The starting design is a 119-residue nanobody that sits on the nickel metallochaperone HypA using its framework as well as its three CDR loops. All structures and binding effects described here are computed predictions rather than measurements.

HypA sequence: MDDSPHHGAPPDEPHGPVRHVDGNALAGLLADVFAADMTMALLACGHCGQAGPLAAAVVEDDGAAAILRCRSCTRTLLTVLRADGRLSLRIGALARLDVAV

Starting nanobody: QVQLQESGGGLVQPGGSLRLSCAASGFTVSSYIMSWVRQAPGEGREWVSTIQAKSDTPYYADSVKGRFTIARDNVKNTLYLLMDSLKSDDTAVYYCARHDFDEGPKVYWGQGTQVTVSS

Structure prediction before any mutation:
Amino acid sequence: MDDSPHHGAPPDEPHGPVRHVDGNALAGLLADVFAADMTMALLACGHCGQAGPLAAAVVEDDGAAAILRCRSCTRTLLTVLRADGRLSLRIGALARLDVAV
Amino acid sequence: QVQLQESGGGLVQPGGSLRLSCAASGFTVSSYIMSWVRQAPGEGREWVSTIQAKSDTPYYADSVKGRFTIARDNVKNTLYLLMDSLKSDDTAVYYCARHDFDEGPKVYWGQGTQVTVSS
């Protein structure tokens, strides 16, 4: 049975309710992109300047998209989209990302 | 030279409490973003808690929120993790970490302290 959105190219349905989780939820996904453990990657917000580990950021995840938000000022830092065998990163207010390699 | 030395781990029953300590030398703990991270055998690292430099604003992983408290004692130059209502899922080696924002790309780690929660 095909549970995909119907004809006329409607948008994909979300997998479930939006969850507000910490950035531990994204570290594994981003490890595929950066070939590194992303849990303690250093983020800096370009809007308010607050810095901290990626895992400490707020993640809003509905199963199809994950939005990484600054815990201090709530600006979107990064959006991760998974669709059609593709992972897309949309950069928001992220000023700096330091990855230990 | 930056050094971090964790202590206070041990064997505890579910529902119990522990206080972990991270004695720091070579730097002032209040000047840096400090974190606790844990790793169970065969698993990746899991961020537990962070305390901001200067403001002391704490952040917690969802898995520990409401049960764990991060704090620092600037007189003793020591970071703490107060753990209450421990569960078997909290079993791990706990590491203290210092983030370096301006001086290099590094996270400085201690050697870890084992916490085991079992009945």
């Amino acid at each position: 049975m095909d549970d995909s959105p119907h004809h006329g190219a409607p948008p994909d349905e979300p997998h479930g309710p939006v969850r507000h989780v910490d950035g531990n939820a994204l570290a594994g996904l981003l490890a595929d992109v950066f070939a590194a453990d992303m849990t303690m990657a250093l983020l800096a917000c370009g809007h308010c300047g607050q810095a901290g580990p990626l895992a400490a950021a707020v993640v809003e995840d509905d199963g199809a998209a994950a939005i990484l938000r600054c815990r201090s000022c709530t600006r979107t830092l990064l959006t991760v989209l998974r669709a059609d065998g593709r992972l897309s990163l949309r950069i928001g207010a992220l000023a700096r990302l330091d990855v230990a390699v | 030279q930056v050094q971090l030395q964790e202590s206070g781990g041990g064997l505890v029953q579910p529902g119990g409490s522990l206080r972990l300590s991270c004695a720091a030398s070579g730097f002032t703990v209040s000047s840096y973003i400090m974190s606790w991270v844990r790793q169970a055998p065969g698993e990746g690292r899991e961020w537990v808690s962070t305390i901001q430099a200067k403001s002391d604003t704490p952040y917690y992983a969802d898995s520990v929120k409401g049960r764990f408290t991060i704090a620092r004692d600037n007189v003793k130059n020591t970071l703490y993790l107060l753990m209450d209502s421990l569960k078997s899922d909290d079993t791990a080696v706990y590491y203290c970490a210092r983030h370096d924002f301006d001086e290099g790309p590094k996270v400085y780690w201690g050697q870890g302290t084992q916490v085991t929660v079992s009945s």

Numbering is sequential along each chain, with no antibody scheme. In the framework, Val37 and Trp109 rest on HypA's Met40, while Trp47 and Asp62 engage its Val21 to Asn24 stretch. From CDR1, Ile33 meets target Ala51; from CDR2, Gln52 hydrogen-bonds to target Gln50 and Tyr59 lies against target Arg71. In CDR3, His99 covers HypA's Met40 and Pro53, and Phe101 its Leu42, Ala44, Ala51 and Arg96.

The first round evaluates Thr50→Tyr/Tyr59→Gln, and the predicted effect on binding is unfavorable. Tyr50 keeps threonine's contact with target Pro53 and reaches Ala56, while Gln59 stays against target Arg71 and adds a hydrogen bond. These contacts do not explain the loss, and the starting design remains the running best.

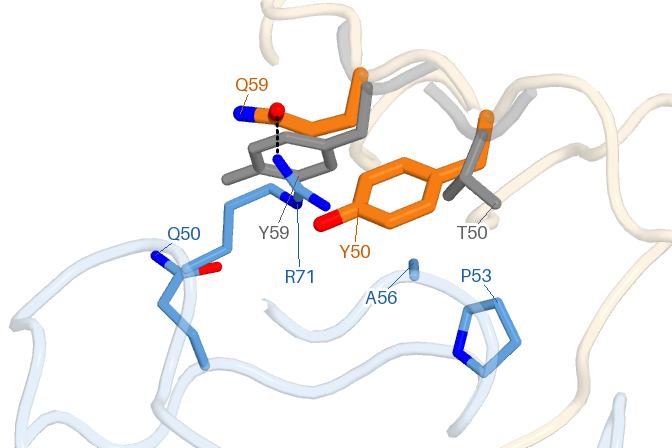
Thr50→Tyr/Tyr59→Gln, with old side chains gray, new ones orange, and target residues Gln50, Pro53, Ala56 and Arg71 blue. The close-ups each come from a single predicted structure, whose polar contacts are dashed; the text follows the consensus of the predictions, so the two can differ.

Introduced into the running best, Ile33→Gln/Pro105→Trp produces a predicted gain in binding. Gln33 trades packing on target Ala51 for a hydrogen bond to its backbone. Where proline only grazed HypA, Trp105 spreads across its Leu42, Leu43, Ala44, Ala51, Arg96 and Asp98, although binder Phe101 gives up its backbone bond to that arginine. A broad indole plausibly suits this strand surface, but the changes share the credit. Both are carried forward.

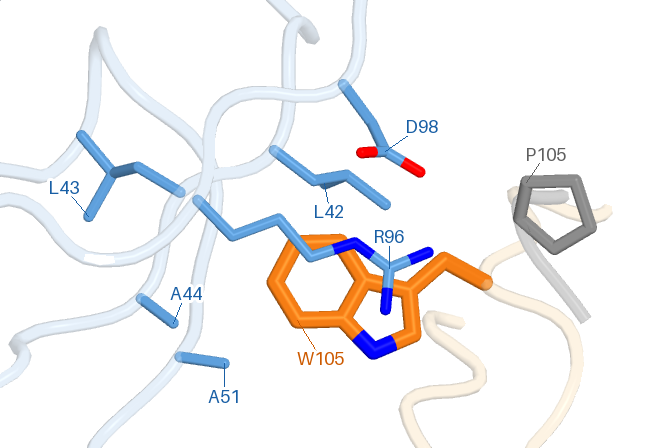
Pro105→Trp beside target Leu42, Ala44, Arg96 and Asp98, with the old binder laid onto the new pose.

For the binder carrying Glu103→Arg/Gly104→Thr/Val107→Ile, the modelled association is favored over the running best. Ile107 retains valine's contact with target Leu42, and with its extra carbon also reaches Met40. Positions 103 and 104 make no lasting contact before or after, so any contribution there is presumably through charge or loop shape. All three changes are kept.

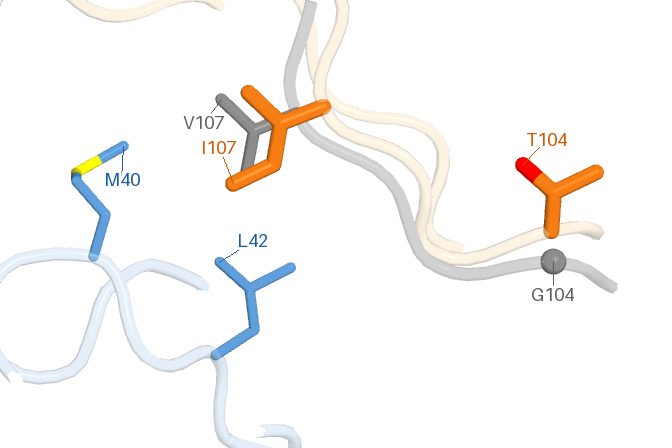
Val107→Ile and Gly104→Thr, shown with target Met40 and Leu42.

After Gln33→Tyr/Ile107→Leu, the binder is expected to hold HypA far more loosely than the running best does. Tyr33 forfeits the backbone bond to target Ala51, and Leu107 keeps target Met40 but loses Leu42. Binder Gln52 also loses its hydrogen bond, and Trp105 some packing. The bulky ring, the shifted branch point or both may unsettle the fit.

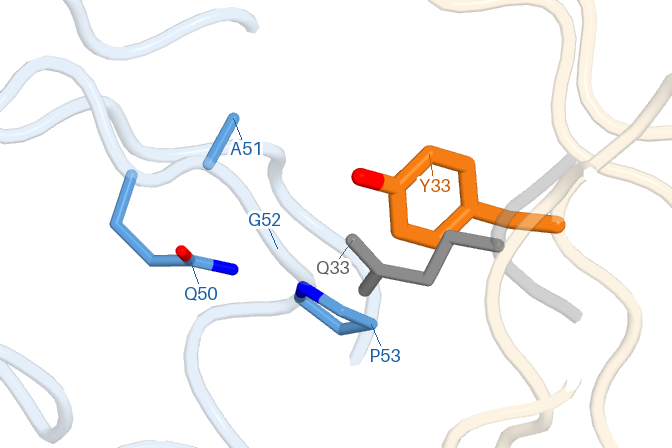
Gln33→Tyr beside target Gln50, Ala51, Gly52 and Pro53.

For Ser35→Asp/Tyr59→Arg/Ile107→Val, the computed call is unfavorable. Serine made only glancing contact, whereas Asp35 presses a carboxylate against HypA's nonpolar Met40. Arg59 bonds to the backbone of target Ala56 but puts positive charge near Arg71, where tyrosine had packed. Val107 lets go of target Met40, and binder Gln33 and Gln52 lose their hydrogen bonds. Any of these could contribute.

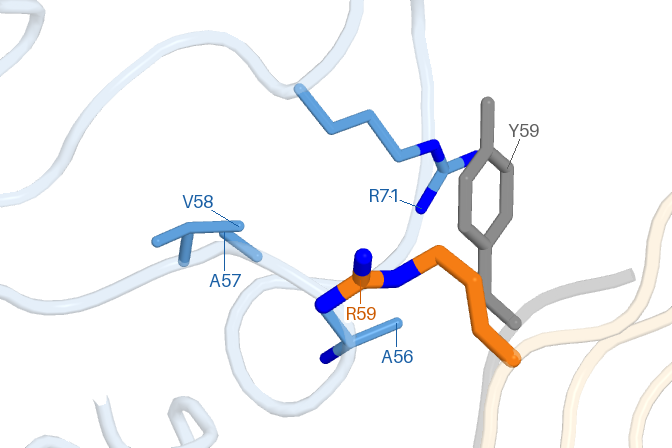
Tyr59→Arg near target Ala56, Ala57, Val58 and Arg71.

Trp105→Pro/Ile107→Thr produces a loss in predicted binding. Proline retains target Arg96 and Asp98 but abandons Leu42 through Ala44 and Ala51. The smaller, polar Thr107 leaves target Met40 and only brushes Leu42. Reduced hydrophobic coverage is the likely cost, and the running best stands.

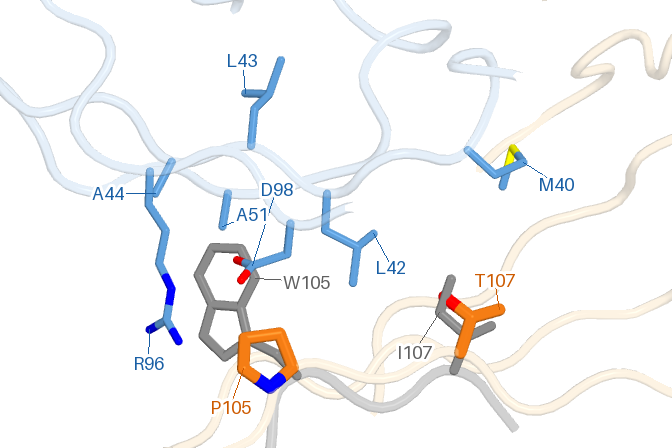
Trp105→Pro/Ile107→Thr with target Met40, Leu42, Ala44, Arg96 and Asp98.

With Thr50→Ala/Tyr59→Phe, the computed association is strongly disfavored relative to the running best. Thr50 only skimmed target Pro53 and Ala56, and alanine makes no consistent contact; Phe59 lies on target Arg71 as tyrosine did. Each change removes a hydroxyl, but the contacts offer little explanation for so large a drop.

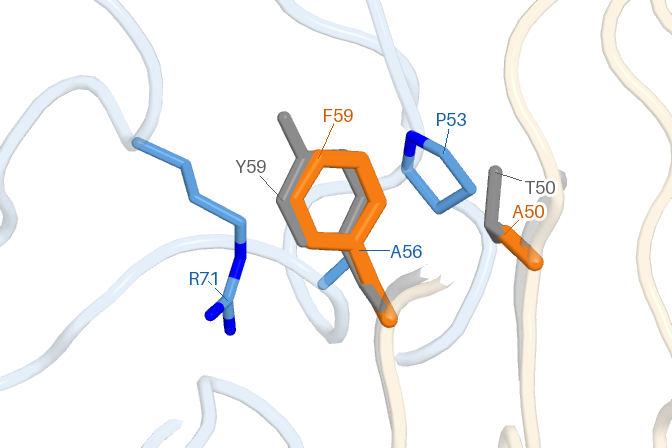
Thr50→Ala/Tyr59→Phe near target Pro53, Ala56 and Arg71.

After His99→Phe/Trp105→Tyr, the predicted hold on HypA is much looser than that of the running best. Phe99 adds target Met40 and Gly52 to histidine's Pro53 contact. Tyr105, however, no longer reaches target Leu43, Ala44 or Ala51, and binder Ile107 slips off target Leu42. Tyrosine may be too small to replace the indole, or phenylalanine may crowd its neighbors.

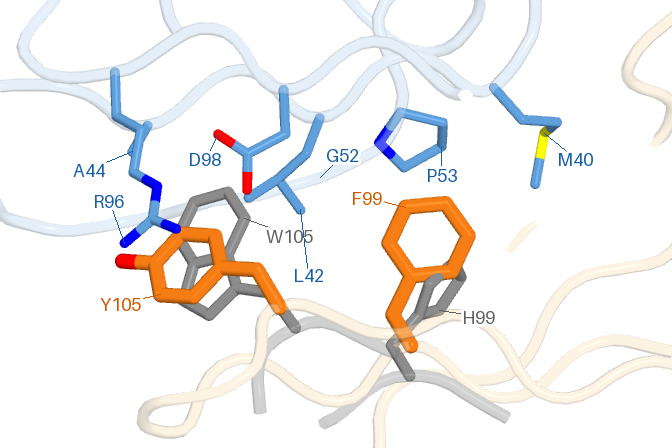
His99→Phe/Trp105→Tyr with target Met40, Leu42, Pro53, Arg96 and Asp98.

Ser35→Val/His99→Leu is evaluated next, and the prediction is favorable. Val35, like serine, only grazes target Met40 and Pro53. Leu99 keeps target Pro53 and adds Leu42, while binder Trp105 loses target Ala51. Replacing polar side chains with modest aliphatic ones probably suits this greasy patch, and the pair joins the running best.

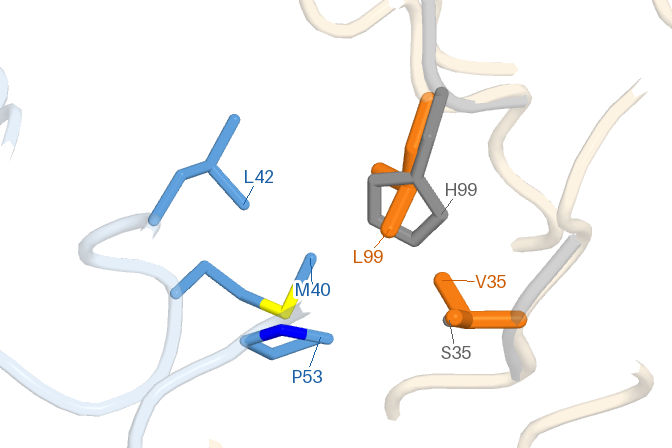
Ser35→Val/His99→Leu beside target Met40, Leu42 and Pro53.

Introduced into this new running best, Gln33→Leu/Val35→Ile produces a modelled loss in binding. Leucine's side chain cannot make glutamine's hydrogen bond to the target Ala51 backbone and hardly meets that residue. Ile35 now rests on target Met40 and Pro53, but binder Val37 loses the methionine, so the added bulk may simply displace existing packing.

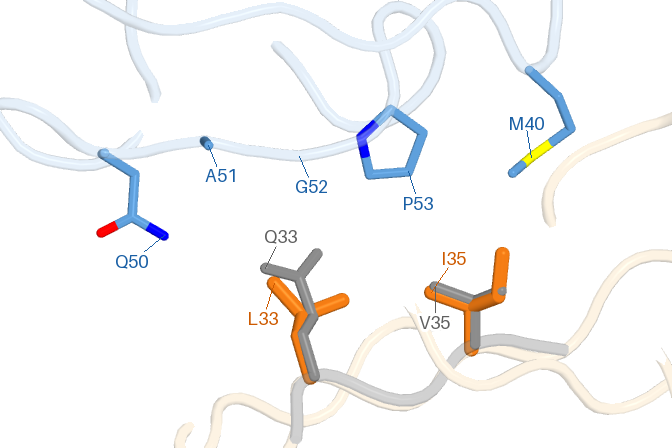
Gln33→Leu/Val35→Ile with target Met40, Ala51 and Pro53.

For the binder carrying Val35→Trp/Phe101→Tyr, association is predicted to be heavily disfavored. Trp35 reaches target Met40, Leu42 and Pro53, but binder Leu99 comes off that proline and Ile107 off that methionine. Tyr101 keeps target Ala51 while losing phenylalanine's contacts with Leu42 and Gly52. This looks like overfilling of an occupied space.

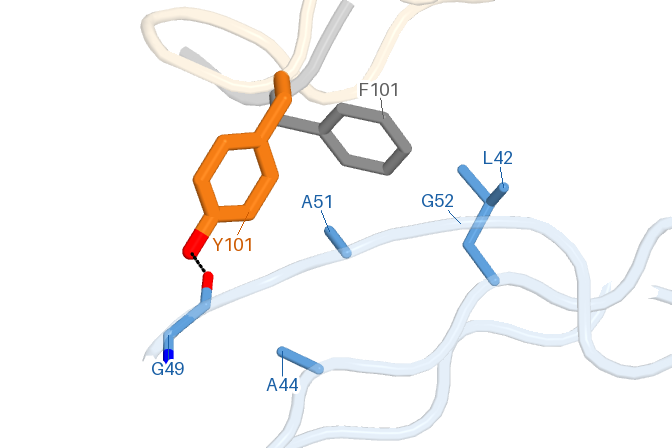
Phe101→Tyr near target Leu42, Ala44, Ala51 and Gly52.

After Phe101→Tyr/Trp105→Pro, the binder is modelled as holding on more loosely than the running best. Here Tyr101 preserves phenylalanine's packing and adds a hydrogen bond to the backbone of target Gly52. Pro105 again gives up target Leu42 through Ala44, and the new bond apparently cannot make up for that lost coverage.

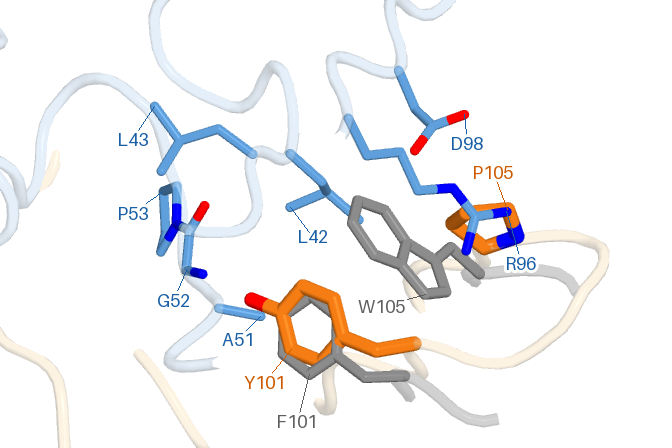
Phe101→Tyr/Trp105→Pro with target Leu42, Gly52, Arg96 and Asp98.

The computed call on Val35→Phe/Arg103→Glu is strongly unfavorable. Phe35 settles on target Met40 and Pro53, while binder Leu99 loses that proline and Phe101 loses target Leu42, again suggesting crowding. Glu103 makes a backbone hydrogen bond to target Arg96, which arginine scarcely reached, but the effect of the charge reversal cannot be separated out.

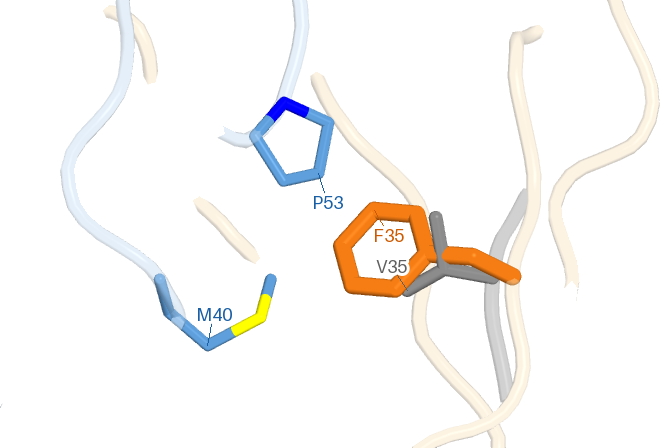
Val35→Phe beside target Met40 and Pro53.

Placed in the running best, Phe101→Tyr/Ile107→Tyr produces a predicted loss in binding. Tyr107 stays on target Met40 and bonds to its backbone, and Tyr101 retains only target Ala51, so both positions leave HypA's Leu42. Binder Gln52 loses its hydrogen bond too, and Leu99 and Trp105 shed packing. The larger side chains seem to fit poorly together.

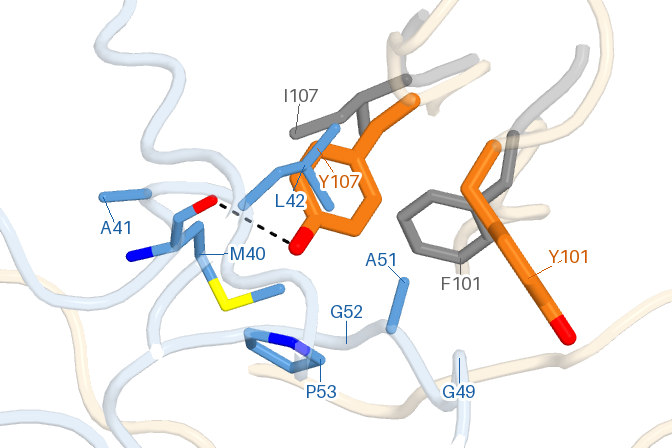
Phe101→Tyr/Ile107→Tyr with target Met40, Leu42, Ala51 and Gly52.

With Val35→Met/Gln52→Ser/Ile107→Met, the modelled association is far less favorable than for the running best. Met35 gains packing on target Pro53 as binder Leu99 loses it, and Ser52 appears too short to bond to target Gln50. Met107 keeps isoleucine's partners, target Met40 and Leu42, but binder Phe101 leaves target Leu42 and Gly52. Both the missing bond and the disturbed packing may matter.

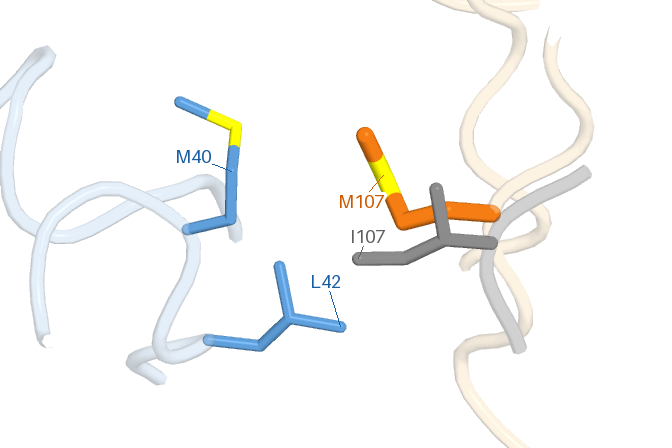
Ile107→Met beside target Met40 and Leu42.

After Leu99→Glu/Phe101→Gly/Arg103→Ala, the expected grip is looser than that of the running best. Glu99 keeps target Leu42 and Pro53 and adds Met40, but charge is probably costly among these nonpolar residues. Gly101 exchanges the ring's packing for a backbone bond to target Arg96, and Ala103 loses a faint contact there. Binder Trp105 also leaves target Leu43, Ala44 and Arg96.

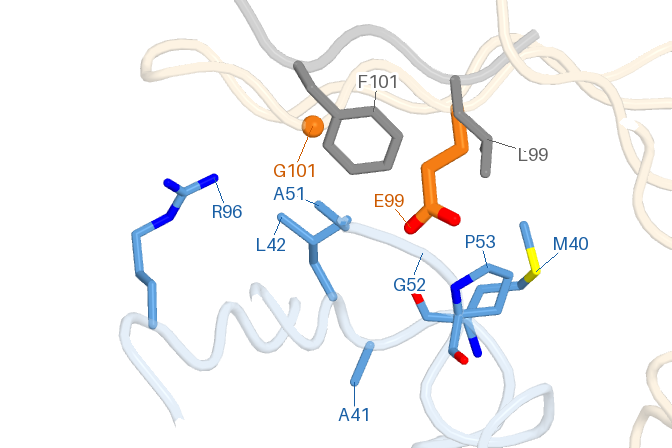
Leu99→Glu and Phe101→Gly with target Met40, Leu42, Pro53 and Arg96.

The best design overall comes from the ninth round and carries Ile33→Gln/Ser35→Val/His99→Leu/Glu103→Arg/Gly104→Thr/Pro105→Trp/Val107→Ile. It is predicted to bind far better than the start, with a confidently modelled interface.

Final nanobody: QVQLQESGGGLVQPGGSLRLSCAASGFTVSSYQMVWVRQAPGEGREWVSTIQAKSDTPYYADSVKGRFTIARDNVKNTLYLLMDSLKSDDTAVYYCARLDFDRTWKIYWGQGTQVTVSS

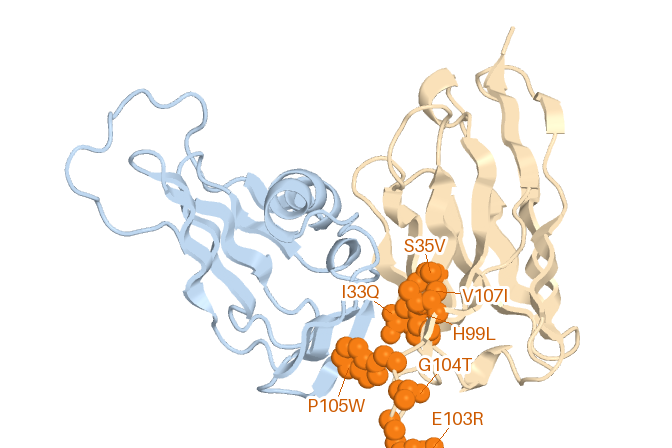
The final complex, with HypA pale blue, the nanobody pale orange and side chains that differ from the start as orange spheres.

Because every round combines changes, the preferences at single positions are inferences. The predictions chiefly favor well-fitted hydrophobic coverage of HypA's Met40, Leu42 and Pro53 and the adjoining strands. CDR3 supplies it through aliphatic Leu99 and Ile107, aromatic Phe101 and the broad ring of Trp105, helped by framework Val37 and Trp109. Around this patch, they favor binder glutamines at 33 and 52, bonding to the target's Ala51 backbone and Gln50, and keeping binder Thr50 and Tyr59, the latter against target Arg71. Framework Trp47, Asp62 and Arg45, which forms a salt bridge with target Asp37, also carry the interface but are never varied.

The predictions disfavor designs with anything larger than valine at binder position 35, a carboxylate against the hydrophobic patch, a smaller residue at 105, or tyrosine at 101 or 107. Above all, they favor adding packing where there is room for it, without pushing neighboring side chains off the target or giving up the glutamines' hydrogen bonds.